Interviewer: The target is large ribosomal subunit protein bL21 from Ehrlichia canis.

Its sequence: MFAVVETGGKQYKVKEQDVIRIEKLNASVGEEVTLSNVIALTDVNNNIVFTQSATVTASVLEQCRNDKIIIFKKKRRKNYRRKNGHRQYMTVLRVIKINNME

The starting antibody Fv, numbered sequentially along each chain: VH: EVQLVESGGGLVKPGGSLRLSCAASGFTLSAPSNHWVRQTPEKRLEWVATISNPEGKTYFPDSVKGRFTISRDNAKNSLYLQMNSLRAEDTAVYYCARLVLIYDGNLVRTIDVWGQGTTVTVSS VL: DIVMTQTPLSLSVTPGQPASISCKSSQRFVDSDGNTYLNWYLQKPGQSPQLLIYYISNRYSGVPDRFSGSGSGTDFTLKISRVEAEDVGVYYCMQDTFDPLTFGGGTKVEIK

Predicted complex (target, then binder):
């Protein structure tokens, strides 16, 4: 069974034991977090089921920072300020359980 | 299925002791913080104890501080409440409760699961 | 301690009619990040409490949309748009911003 979780403007298709990286959550390593915005489930026959009652329980594996990504644009530099990279803080989760409460 | 099952309640005389147990299934007890909450015969709910994660710090209201101790045994996936110097006003149904983190745009802590309760009666 | 006062103490409601429960706190309970942790629970007859609403207005998973929560400051409200027989029980508000955690005294909802 897979669930589609929407968070931080992104969608994640997950199954039990999958590891995903999402936007930073203020939770400690080892804590469990319930992701409540599940927009779809797939059953054992791979049929898509939409439900309002599904959630995903995940465990926090790591609090980390991704390498910054700098999109460099070619331009003549007369008044160009050096663009600072944006560092994105991330939370690494392991999916423990997909809950369907129907 | 997430479940909490309390046990260890009974009839005890004032000044006595009881140890309550709470067995967790369907989740790892040490991952969330856990509470004990009691419901008096008048149906009032009163927080009694907390053990926090991951630090394992314990917290109590003044009404039970120094008399009650909360602990957990990770190998048995169980939570305990040791109650000493019991008084008539400690008569209640005792629930263990799981504190959950829910993320739905905001990260929120709340109690989502309560056990079935175990009854403690303190009477002469 | 933050005292949570619920009104009314009991309601007798005709099925299909709305119900409204008030919870007032003795003081504001807003943490340093601006969060107010106000929750609502239902205890059905013979059962333990169950979560309905968390963080003032968020319905817990599986809770019907006839339940809604609102409020700010020290005044909070739970509304049931159309009461059904399964909604019978005692409703409690609870604040979880500051220690000690405190509950309202409860509001019993019955069908007449």
């Amino acid at each position: 069974m897979f669930a589609v979780v929407e968070t931080g403007g992104k969608q994640y298709k997950v199954k039990e034991q999958d590891v995903i990286r999402i936007e930073k959550l203020n939770a400690s390593v080892g804590e469990e977090v319930t992701l409540s915005n599940v927009i779809a489930l797939t059953d054992v026959n791979n049929n898509i089921v939409f439900t309002q009652s599904a959630t995903v329980t995940a465990s926090v594996l790591e609090q980390c920072r991704n390498d910054k990504i700098i999109i460099f644009k070619k331009k003549r530099r007369k008044n160009y300020r050096r663009k600072n990279g944006h560092r994105q803080y991330m939370t690494v989760l392991r999916v423990i359980k997909i809950n369907n409460m129907e | 299925e997430v479940q909490l099952v309390e046990s260890g309640g009974g009839l005890v005389k004032p000044g006595g002791s009881l140890r309550l147990s709470c067995a967790a299934s369907g989740f790892t007890l040490s991952a969330p913080s856990n509470h004990w909450v009691r419901q008096t015969p008048e149906k009032r709910l009163e927080w009694v104890a907390t053990i926090s994660n991951p630090e394992g710090k314990t917290y109590f209201p003044d009404s039970v501080k120094g008399r009650f101790t909360i602990s957990r045994d990770n190998a048995k996936n169980s939570l305990y409440l040791q109650m000493n110097s019991l008084r008539a006003e400690d008569t209640a149904v005792y629930y263990c409760a799981r504190l959950v983190l829910i993320y739905d745009g905001n990260l929120v802590r709340t109690i989502d699961v309560w056990g079935q309760g175990t009854t403690v009666t303190v009477s002469s | 301690d933050i005292v949570m006062t619920q009104t009314p103490l009991s309601l007798s409601v005709t099925p299909g009619q709305p119900a409204s429960i008030s919870c007032k706190s003795s003081q504001r309970f807003v943490d340093s990040d601006g969060n107010t942790y106000l929750n609502w629970y239902l205890q059905k007859p013979g059962q333990s409490p169950q979560l309905l609403i968390y963080y003032i207005s968020n319905r817990y998973s599986g809770v019907p949309d006839r339940f809604s929560g609102s409020g700010s400051g020290t005044d909070f409200t739970l509304k049931i748009s159309r009461v059904e027989a399964e909604d019978v029980g005692v409703y409690y508000c609870m604040q979880d911003t500051f220690d000690p955690l405190t509950f309202g005294g409860g509001t019993k909802v019955e069908i007449k």

Designer: All the structures and effects here come from computation, not from experimental measurement.

Interviewer: The first trial is VL p.Ser61Tyr, in CDR-L2. What does it do?

Designer: It is predicted to be neutral. The serine hydrogen-bonds to the backbone of target Ser53, whereas tyrosine rests against target Thr55 and Met101. Elsewhere, VH Gly26 reaches target Lys97, and VH Asn53 meets target Gly30 and Glu31. Trading the hydrogen bond for packing seems an even exchange, and the starting sequence remains the working design.

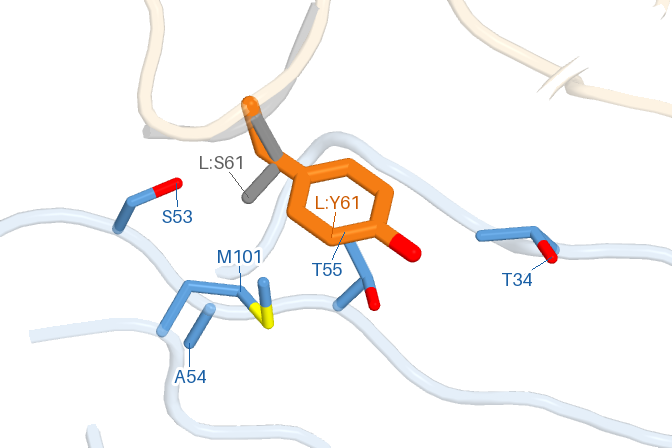
VL p.Ser61Tyr, with the old side chain in gray, the new one in orange, and target residues including Ser53, Thr55 and Met101 in blue. Only one of the repeated predictions is pictured each time, with dashes for its possible hydrogen bonds; the description keeps to bonds found in a majority of the models.

Interviewer: What about VH p.Ala31Lys, in CDR-H1?

Designer: Predicted binding is essentially unchanged. Lysine lies against target Glu32 as alanine does, and VH Tyr103 adds a contact with target Thr7. Despite the opposite charges, no salt bridge forms between lysine and glutamate, which may be why the longer side chain adds nothing.

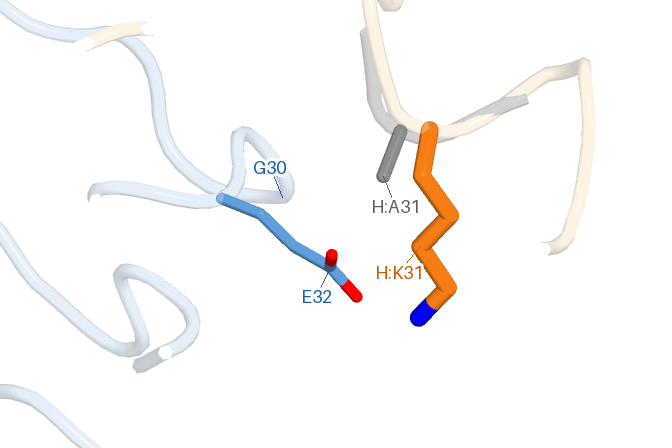
VH p.Ala31Lys with target Gly30 and Glu32.

Interviewer: And VH p.Ala31Tyr, at the same position?

Designer: That is predicted to be strongly deleterious. Alanine sits against target Glu32, but with tyrosine the antibody cannot be placed reliably on the target. A broad, rigid ring may not fit where a flexible lysine does, though that is only an inference.

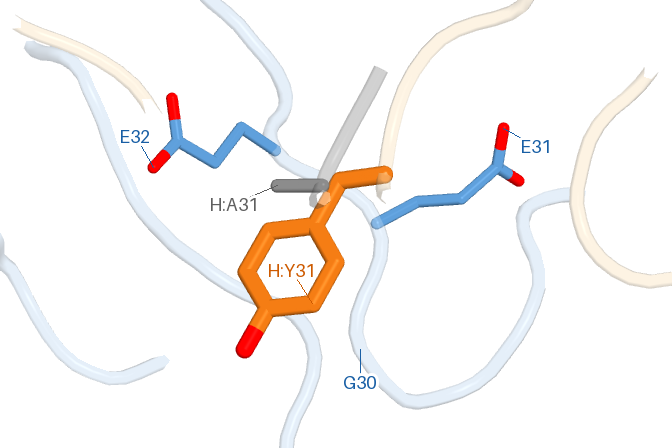
VH p.Ala31Tyr with target Gly30, Glu31 and Glu32.

Interviewer: How does VH p.Thr28Arg fare, also in CDR-H1?

Designer: The prediction is neutral. Threonine only grazes target Glu32, and arginine finds no consistent partner. In CDR-H2, VH Pro54 gains packing against target Gly30 and Glu31, and VH Glu55 hydrogen-bonds to target Ser28, without any overall benefit. Threonine stays.

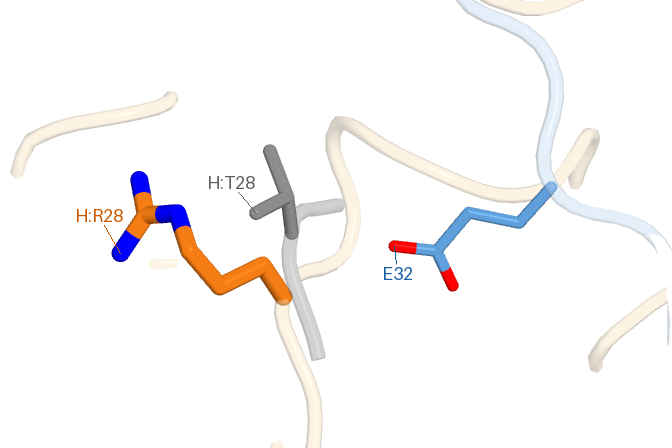
VH p.Thr28Arg with target Glu32.

Interviewer: In CDR-H3, what happens with VH p.Ile102Ser?

Designer: It is predicted to diminish binding sharply. Isoleucine makes only glancing contact with target Thr34 and Ser36, yet the serine variant has no dependable bound arrangement. Direct contacts don't explain that. Its neighbours, VH Leu101 and Tyr103, pair their backbones with the target's, so the branched, strand-favoring isoleucine may hold this stretch in shape.

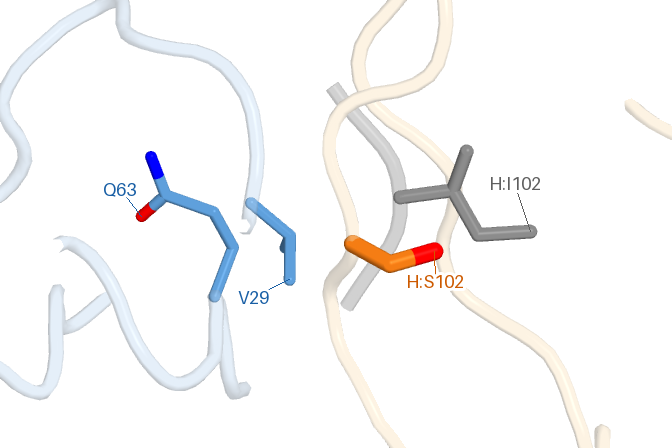
VH p.Ile102Ser, with the old binder laid onto the new pose and target Val29 and Gln63 drawn.

Interviewer: Back in CDR-H1, what does VH p.Ala31Ser give?

Designer: This substitution is predicted to be deleterious. Serine keeps alanine's packing against target Glu32 and adds a hydrogen bond to it, while contacts appear elsewhere with target Lys97, Thr7 and Ala27. Those gains don't account for the result. Possibly the hydroxyl costs more to remove from water than its new bond repays.

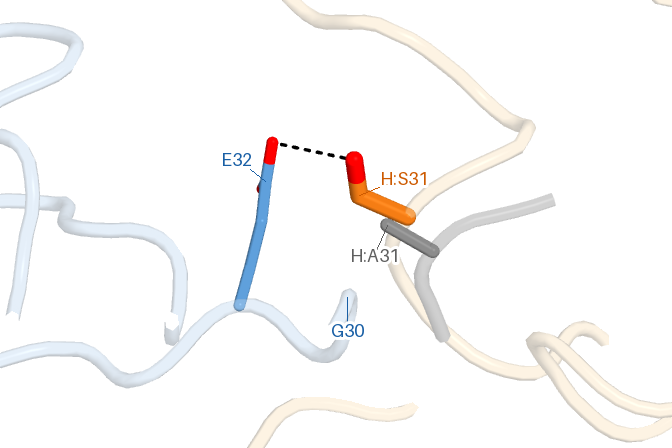
VH p.Ala31Ser with target Gly30 and Glu32.

Interviewer: What about the adjacent position, with VH p.Pro32His?

Designer: It is predicted to boost binding greatly. Proline has no lasting contact with the target, whereas histidine lies against target Glu32 and hydrogen-bonds to it. The backbone of VH Ala31 also pairs with that glutamate's backbone. Histidine offers a donor suited to a carboxylate, and removing proline's constraint may let the loop settle against the target strand. This becomes the working design.

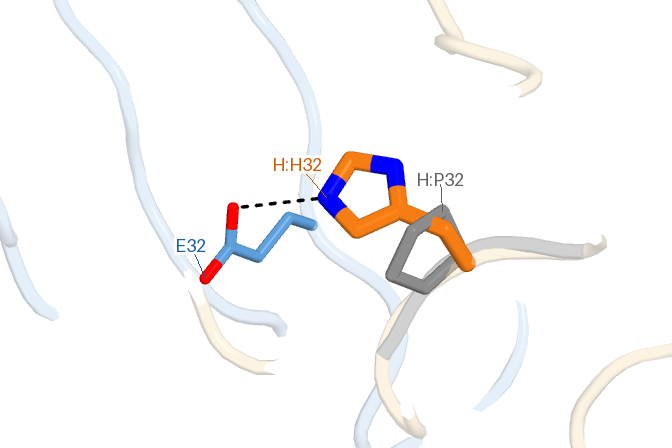
VH p.Pro32His with target Glu32.

Interviewer: On that background, how does VH p.Phe27Lys do in CDR-H1?

Designer: Binding is predicted to diminish. Phenylalanine has no regular target partner, while lysine reaches target Ile96, and other VH residues gain contacts with target Ala27, Ser28 and Ser36. The contacts therefore don't explain the loss. An aromatic residue here commonly supports CDR-H1 from within the antibody, a role lysine would probably fill poorly.

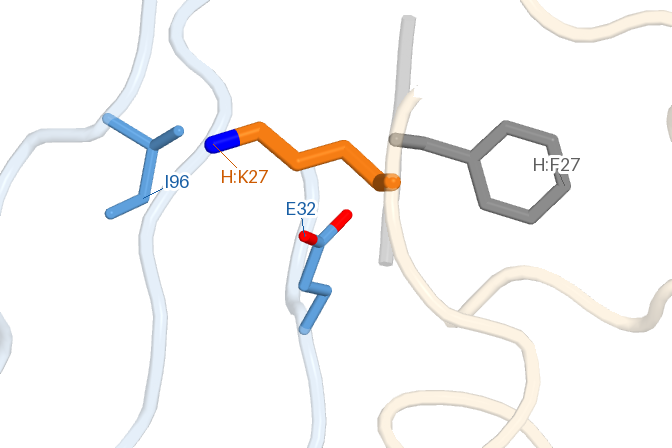
VH p.Phe27Lys with target Glu32 and Ile96.

Interviewer: In CDR-H2, what is the effect of VH p.Pro54Arg?

Designer: It comes out neutral in the prediction. Proline rests against target Ser28, and arginine keeps that contact and adds a hydrogen bond. VH Asn53 gains a hydrogen bond to target Glu31, while VH Leu101 loses its packing there. These shifts may offset one another, and arginine is not carried forward.

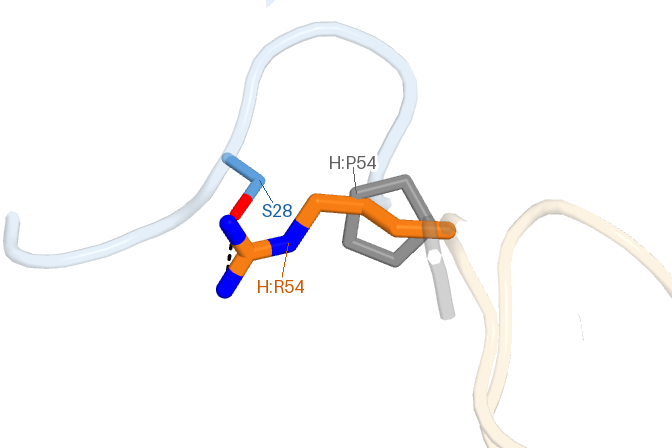
VH p.Pro54Arg with target Ser28.

Interviewer: And VH p.Ala31Arg, now beside the histidine?

Designer: No appreciable change in binding is predicted. Arginine preserves alanine's backbone pairing and packing with target Glu32, forms a salt bridge to it, and extends to target Ser59 and Ile96. An exposed salt bridge competes with water, and ordering a long side chain has a cost, which may cancel the gains. Alanine stays.

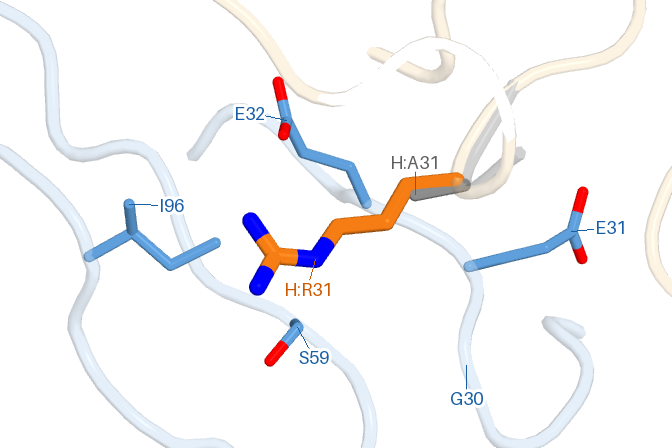
VH p.Ala31Arg with target residues including Glu32, Ser59 and Ile96.

Interviewer: What does VH p.Leu107Glu do in CDR-H3?

Designer: It is predicted to be neutral. Like leucine, glutamate lies against target Leu25 and Asn26, and it also hydrogen-bonds to the latter's backbone. Salt bridges appear from VH Glu1 to target Lys97 and from VH Arg98 to target Glu32. However, VH Ala31 and Leu101 lose packing against target Glu32 and Glu31, respectively, so polar gains may be balanced by looser packing.

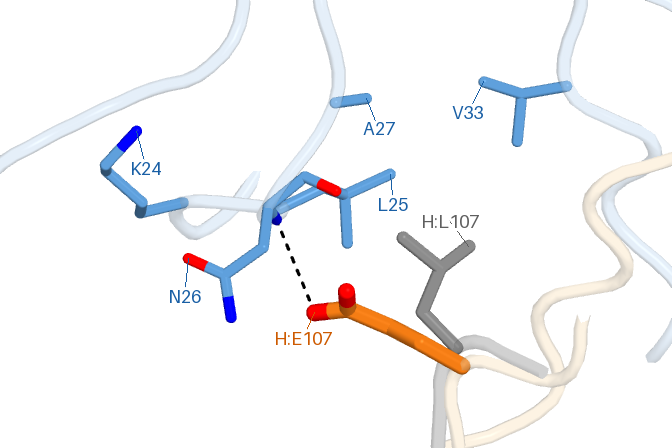
VH p.Leu107Glu with target residues including Leu25 and Asn26.

Interviewer: How about VH p.Pro54Met, in CDR-H2?

Designer: That is predicted to be slightly beneficial. Proline's contact with target Ser28 goes, and methionine merely brushes target Val29 and Gly30. Next door, VH Asn53 gains a hydrogen bond to target Glu31. That bond also appears with the neutral arginine substitution, so it cannot explain the small gain alone. Methionine joins the working design.

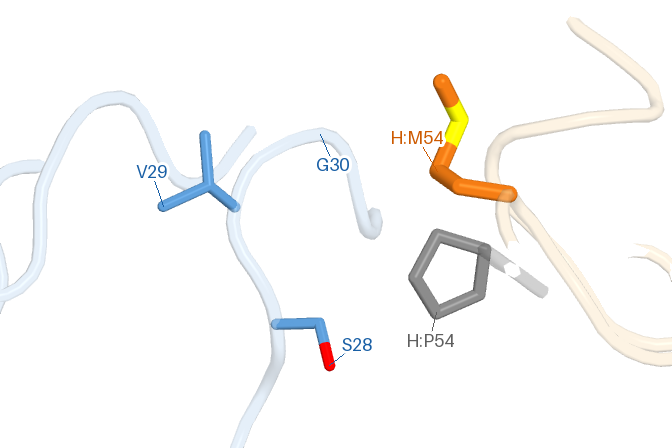
VH p.Pro54Met with target Ser28, Val29 and Gly30.

Interviewer: What comes of VH p.Leu107Trp?

Designer: Predicted binding stays about level. In the working design, leucine touches target Asn26, while tryptophan spreads over the hydrophobic target residues Leu25, Val33 and Leu35. Meanwhile, VH Tyr103 loses its contacts with target Glu23 and Leu25. The large ring seems to gain its place at the tyrosine's expense, and leucine is retained.

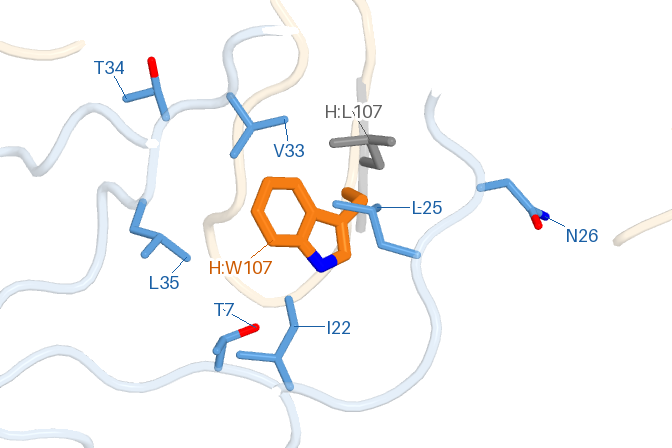
VH p.Leu107Trp with target residues including Leu25, Asn26, Val33 and Leu35.

Interviewer: And VH p.Asp104Thr, in the same loop?

Designer: A neutral effect is predicted. Aspartate skims target Ser36 and Asn37, and threonine skims only the serine. VH Tyr103 exchanges target Glu23 for Thr7, and VH Leu107 picks up target Ala27 and Val33. A side chain so lightly engaged probably has little need of its charge. The working design is unchanged.

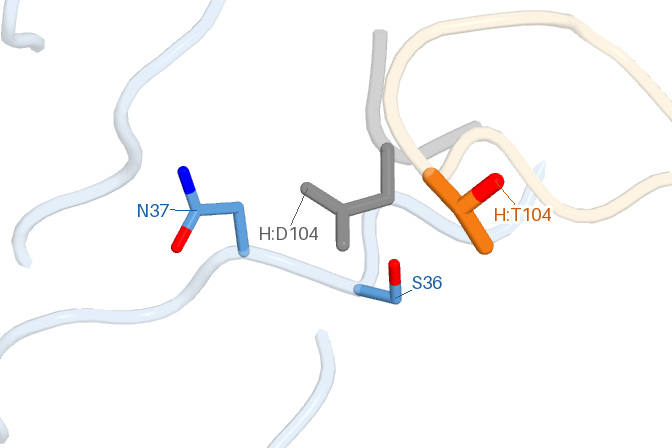
VH p.Asp104Thr with target Ser36 and Asn37.

Interviewer: What happens with VH p.Asn53Ser, in CDR-H2?

Designer: It is predicted to boost binding. Both asparagine and serine sit against target Glu31 and hydrogen-bond to it, so the contacts alone don't separate them. Perhaps the shorter serine presents its donor to the carboxylate with less crowding or less loss of freedom. It is carried into the working design.

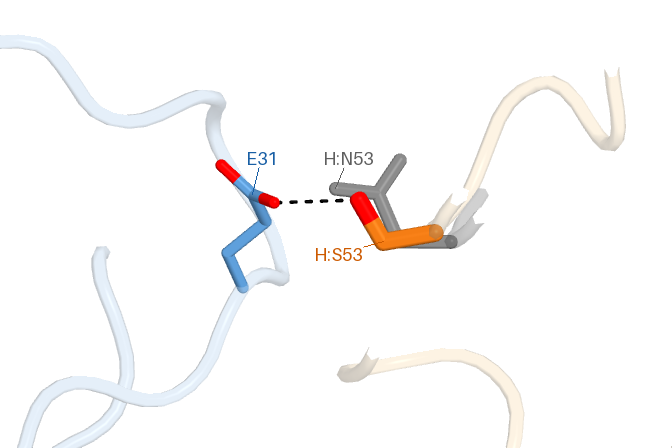
VH p.Asn53Ser with target Glu31.

Interviewer: With that serine in place, how does VH p.Leu107Phe fare?

Designer: The substitution is predicted to be strongly deleterious. Phenylalanine extends leucine's contact with target Asn26 to target Leu25, Ala27 and Val33, while VH Tyr103 loses its hydrogen bond and packing with target Glu23. Yet the larger tryptophan causes that same loss and is neutral, albeit on the previous working design. Neither size nor these contacts explain so steep a fall.

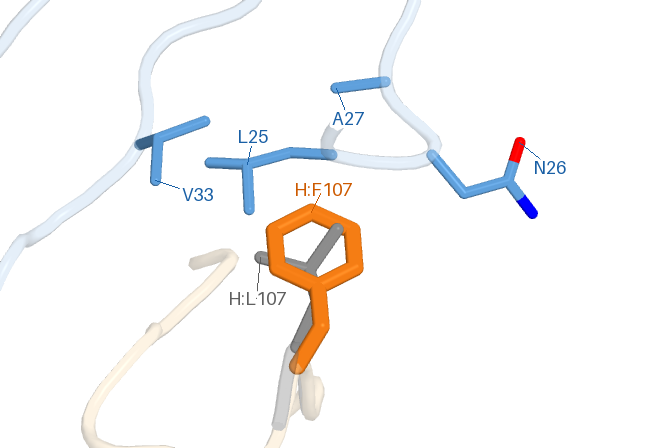
VH p.Leu107Phe with target Leu25, Asn26, Ala27 and Val33.

Interviewer: What about VH p.Leu107Gln?

Designer: It is predicted to diminish binding slightly. In place of leucine's packing against target Asn26, glutamine lies against target Leu25 and hydrogen-bonds to the backbones of target Lys24 and Asn26. VH Tyr103 gains a bond to target Thr7, but VH Ala31 loses packing with target Glu32. The new bonds may simply replace bonds to water, though the cause of the small decline is unclear.

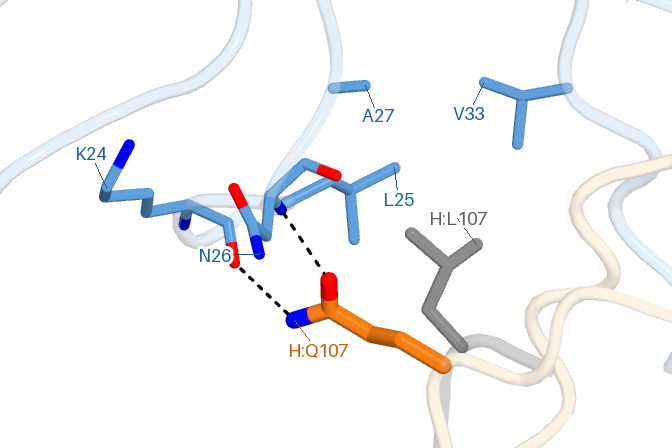
VH p.Leu107Gln with target residues including Lys24, Leu25 and Asn26.

Interviewer: Also in CDR-H3, what does VH p.Tyr103Met do?

Designer: It is predicted to be neutral. Methionine gives up tyrosine's hydrogen bond and packing with target Glu23, but still covers target Leu25 and Leu35 and keeps the backbone bonds to target Thr34 and Ser36. VH Asp104 now bonds to target Ser36, and VH Leu107 reaches target Leu25, which may compensate. Tyrosine stays.

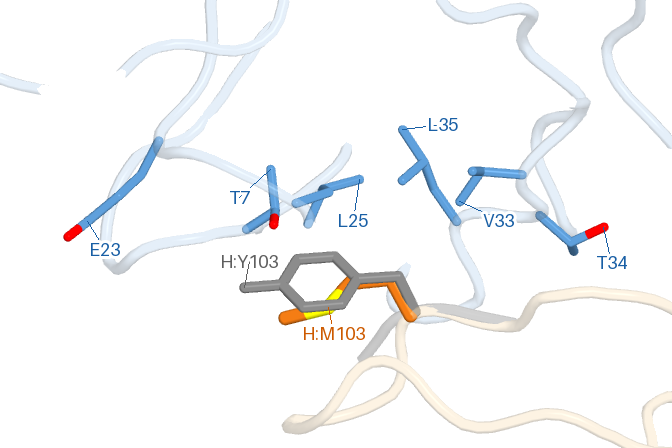
VH p.Tyr103Met with target residues including Glu23, Leu25 and Leu35.

Interviewer: And VH p.Tyr103Phe?

Designer: That is predicted to be slightly deleterious. Phenylalanine keeps the backbone bonds and the packing against target Leu25 and Leu35, and it adds target Thr7. Without the hydroxyl, it loses target Glu23. Methionine loses that partner too, so my inference is that a flexible chain adjusts to the loss better than a rigid ring.

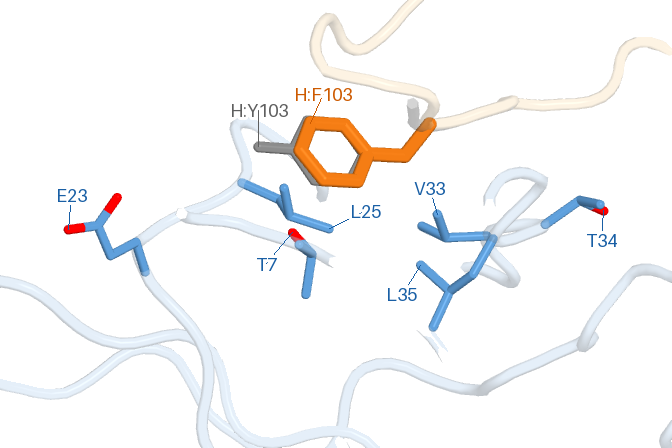
VH p.Tyr103Phe with target residues including Thr7, Glu23, Leu25 and Leu35.

Interviewer: Which design ranks highest overall?

Designer: The one carrying VH p.Pro32His/p.Asn53Ser/p.Pro54Met. It is predicted to bind far better than the starting design, and its interface is modelled with confidence.

Its sequence: VH: EVQLVESGGGLVKPGGSLRLSCAASGFTLSAHSNHWVRQTPEKRLEWVATISSMEGKTYFPDSVKGRFTISRDNAKNSLYLQMNSLRAEDTAVYYCARLVLIYDGNLVRTIDVWGQGTTVTVSS VL: DIVMTQTPLSLSVTPGQPASISCKSSQRFVDSDGNTYLNWYLQKPGQSPQLLIYYISNRYSGVPDRFSGSGSGTDFTLKISRVEAEDVGVYYCMQDTFDPLTFGGGTKVEIK

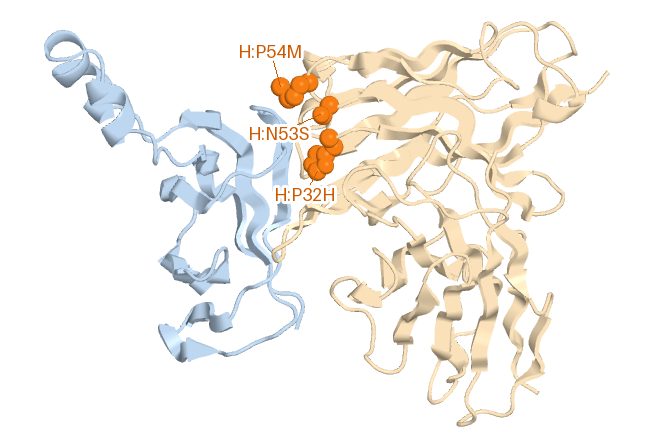
The whole final complex, with the target in pale blue, the binder in pale orange and the side chains of VH p.Pro32His/p.Asn53Ser/p.Pro54Met as orange spheres.

Interviewer: So what does this target want from a binder?

Designer: The predictions favor backbone pairing, supported by hydrogen-bond donors facing the target's glutamates. VH Ala31 pairs with target Glu32, VH Leu101 with target Thr34, and VH Tyr103 with target Thr34 and Ser36. Histidine at VH 32 suits target Glu32, serine at VH 53 suits target Glu31, and methionine at VH 54 helps a little. VH 103 needs to cover target Leu25 and Leu35, which tyrosine and methionine do about equally well. VL contributes through Ser61, where tyrosine is also tolerated.

They also favor keeping VH Phe27 and Ile102, although neither has much contact with the target. They argue against tyrosine or serine at VH 31, against phenylalanine at VH 107 and, mildly, against glutamine there or phenylalanine at VH 103. Nothing tried at VH 107 surpasses leucine. Although the site is acidic, no added lysine or arginine improves predicted binding, and the clearest gains come with compact polar side chains placed directly against target Glu31 and Glu32.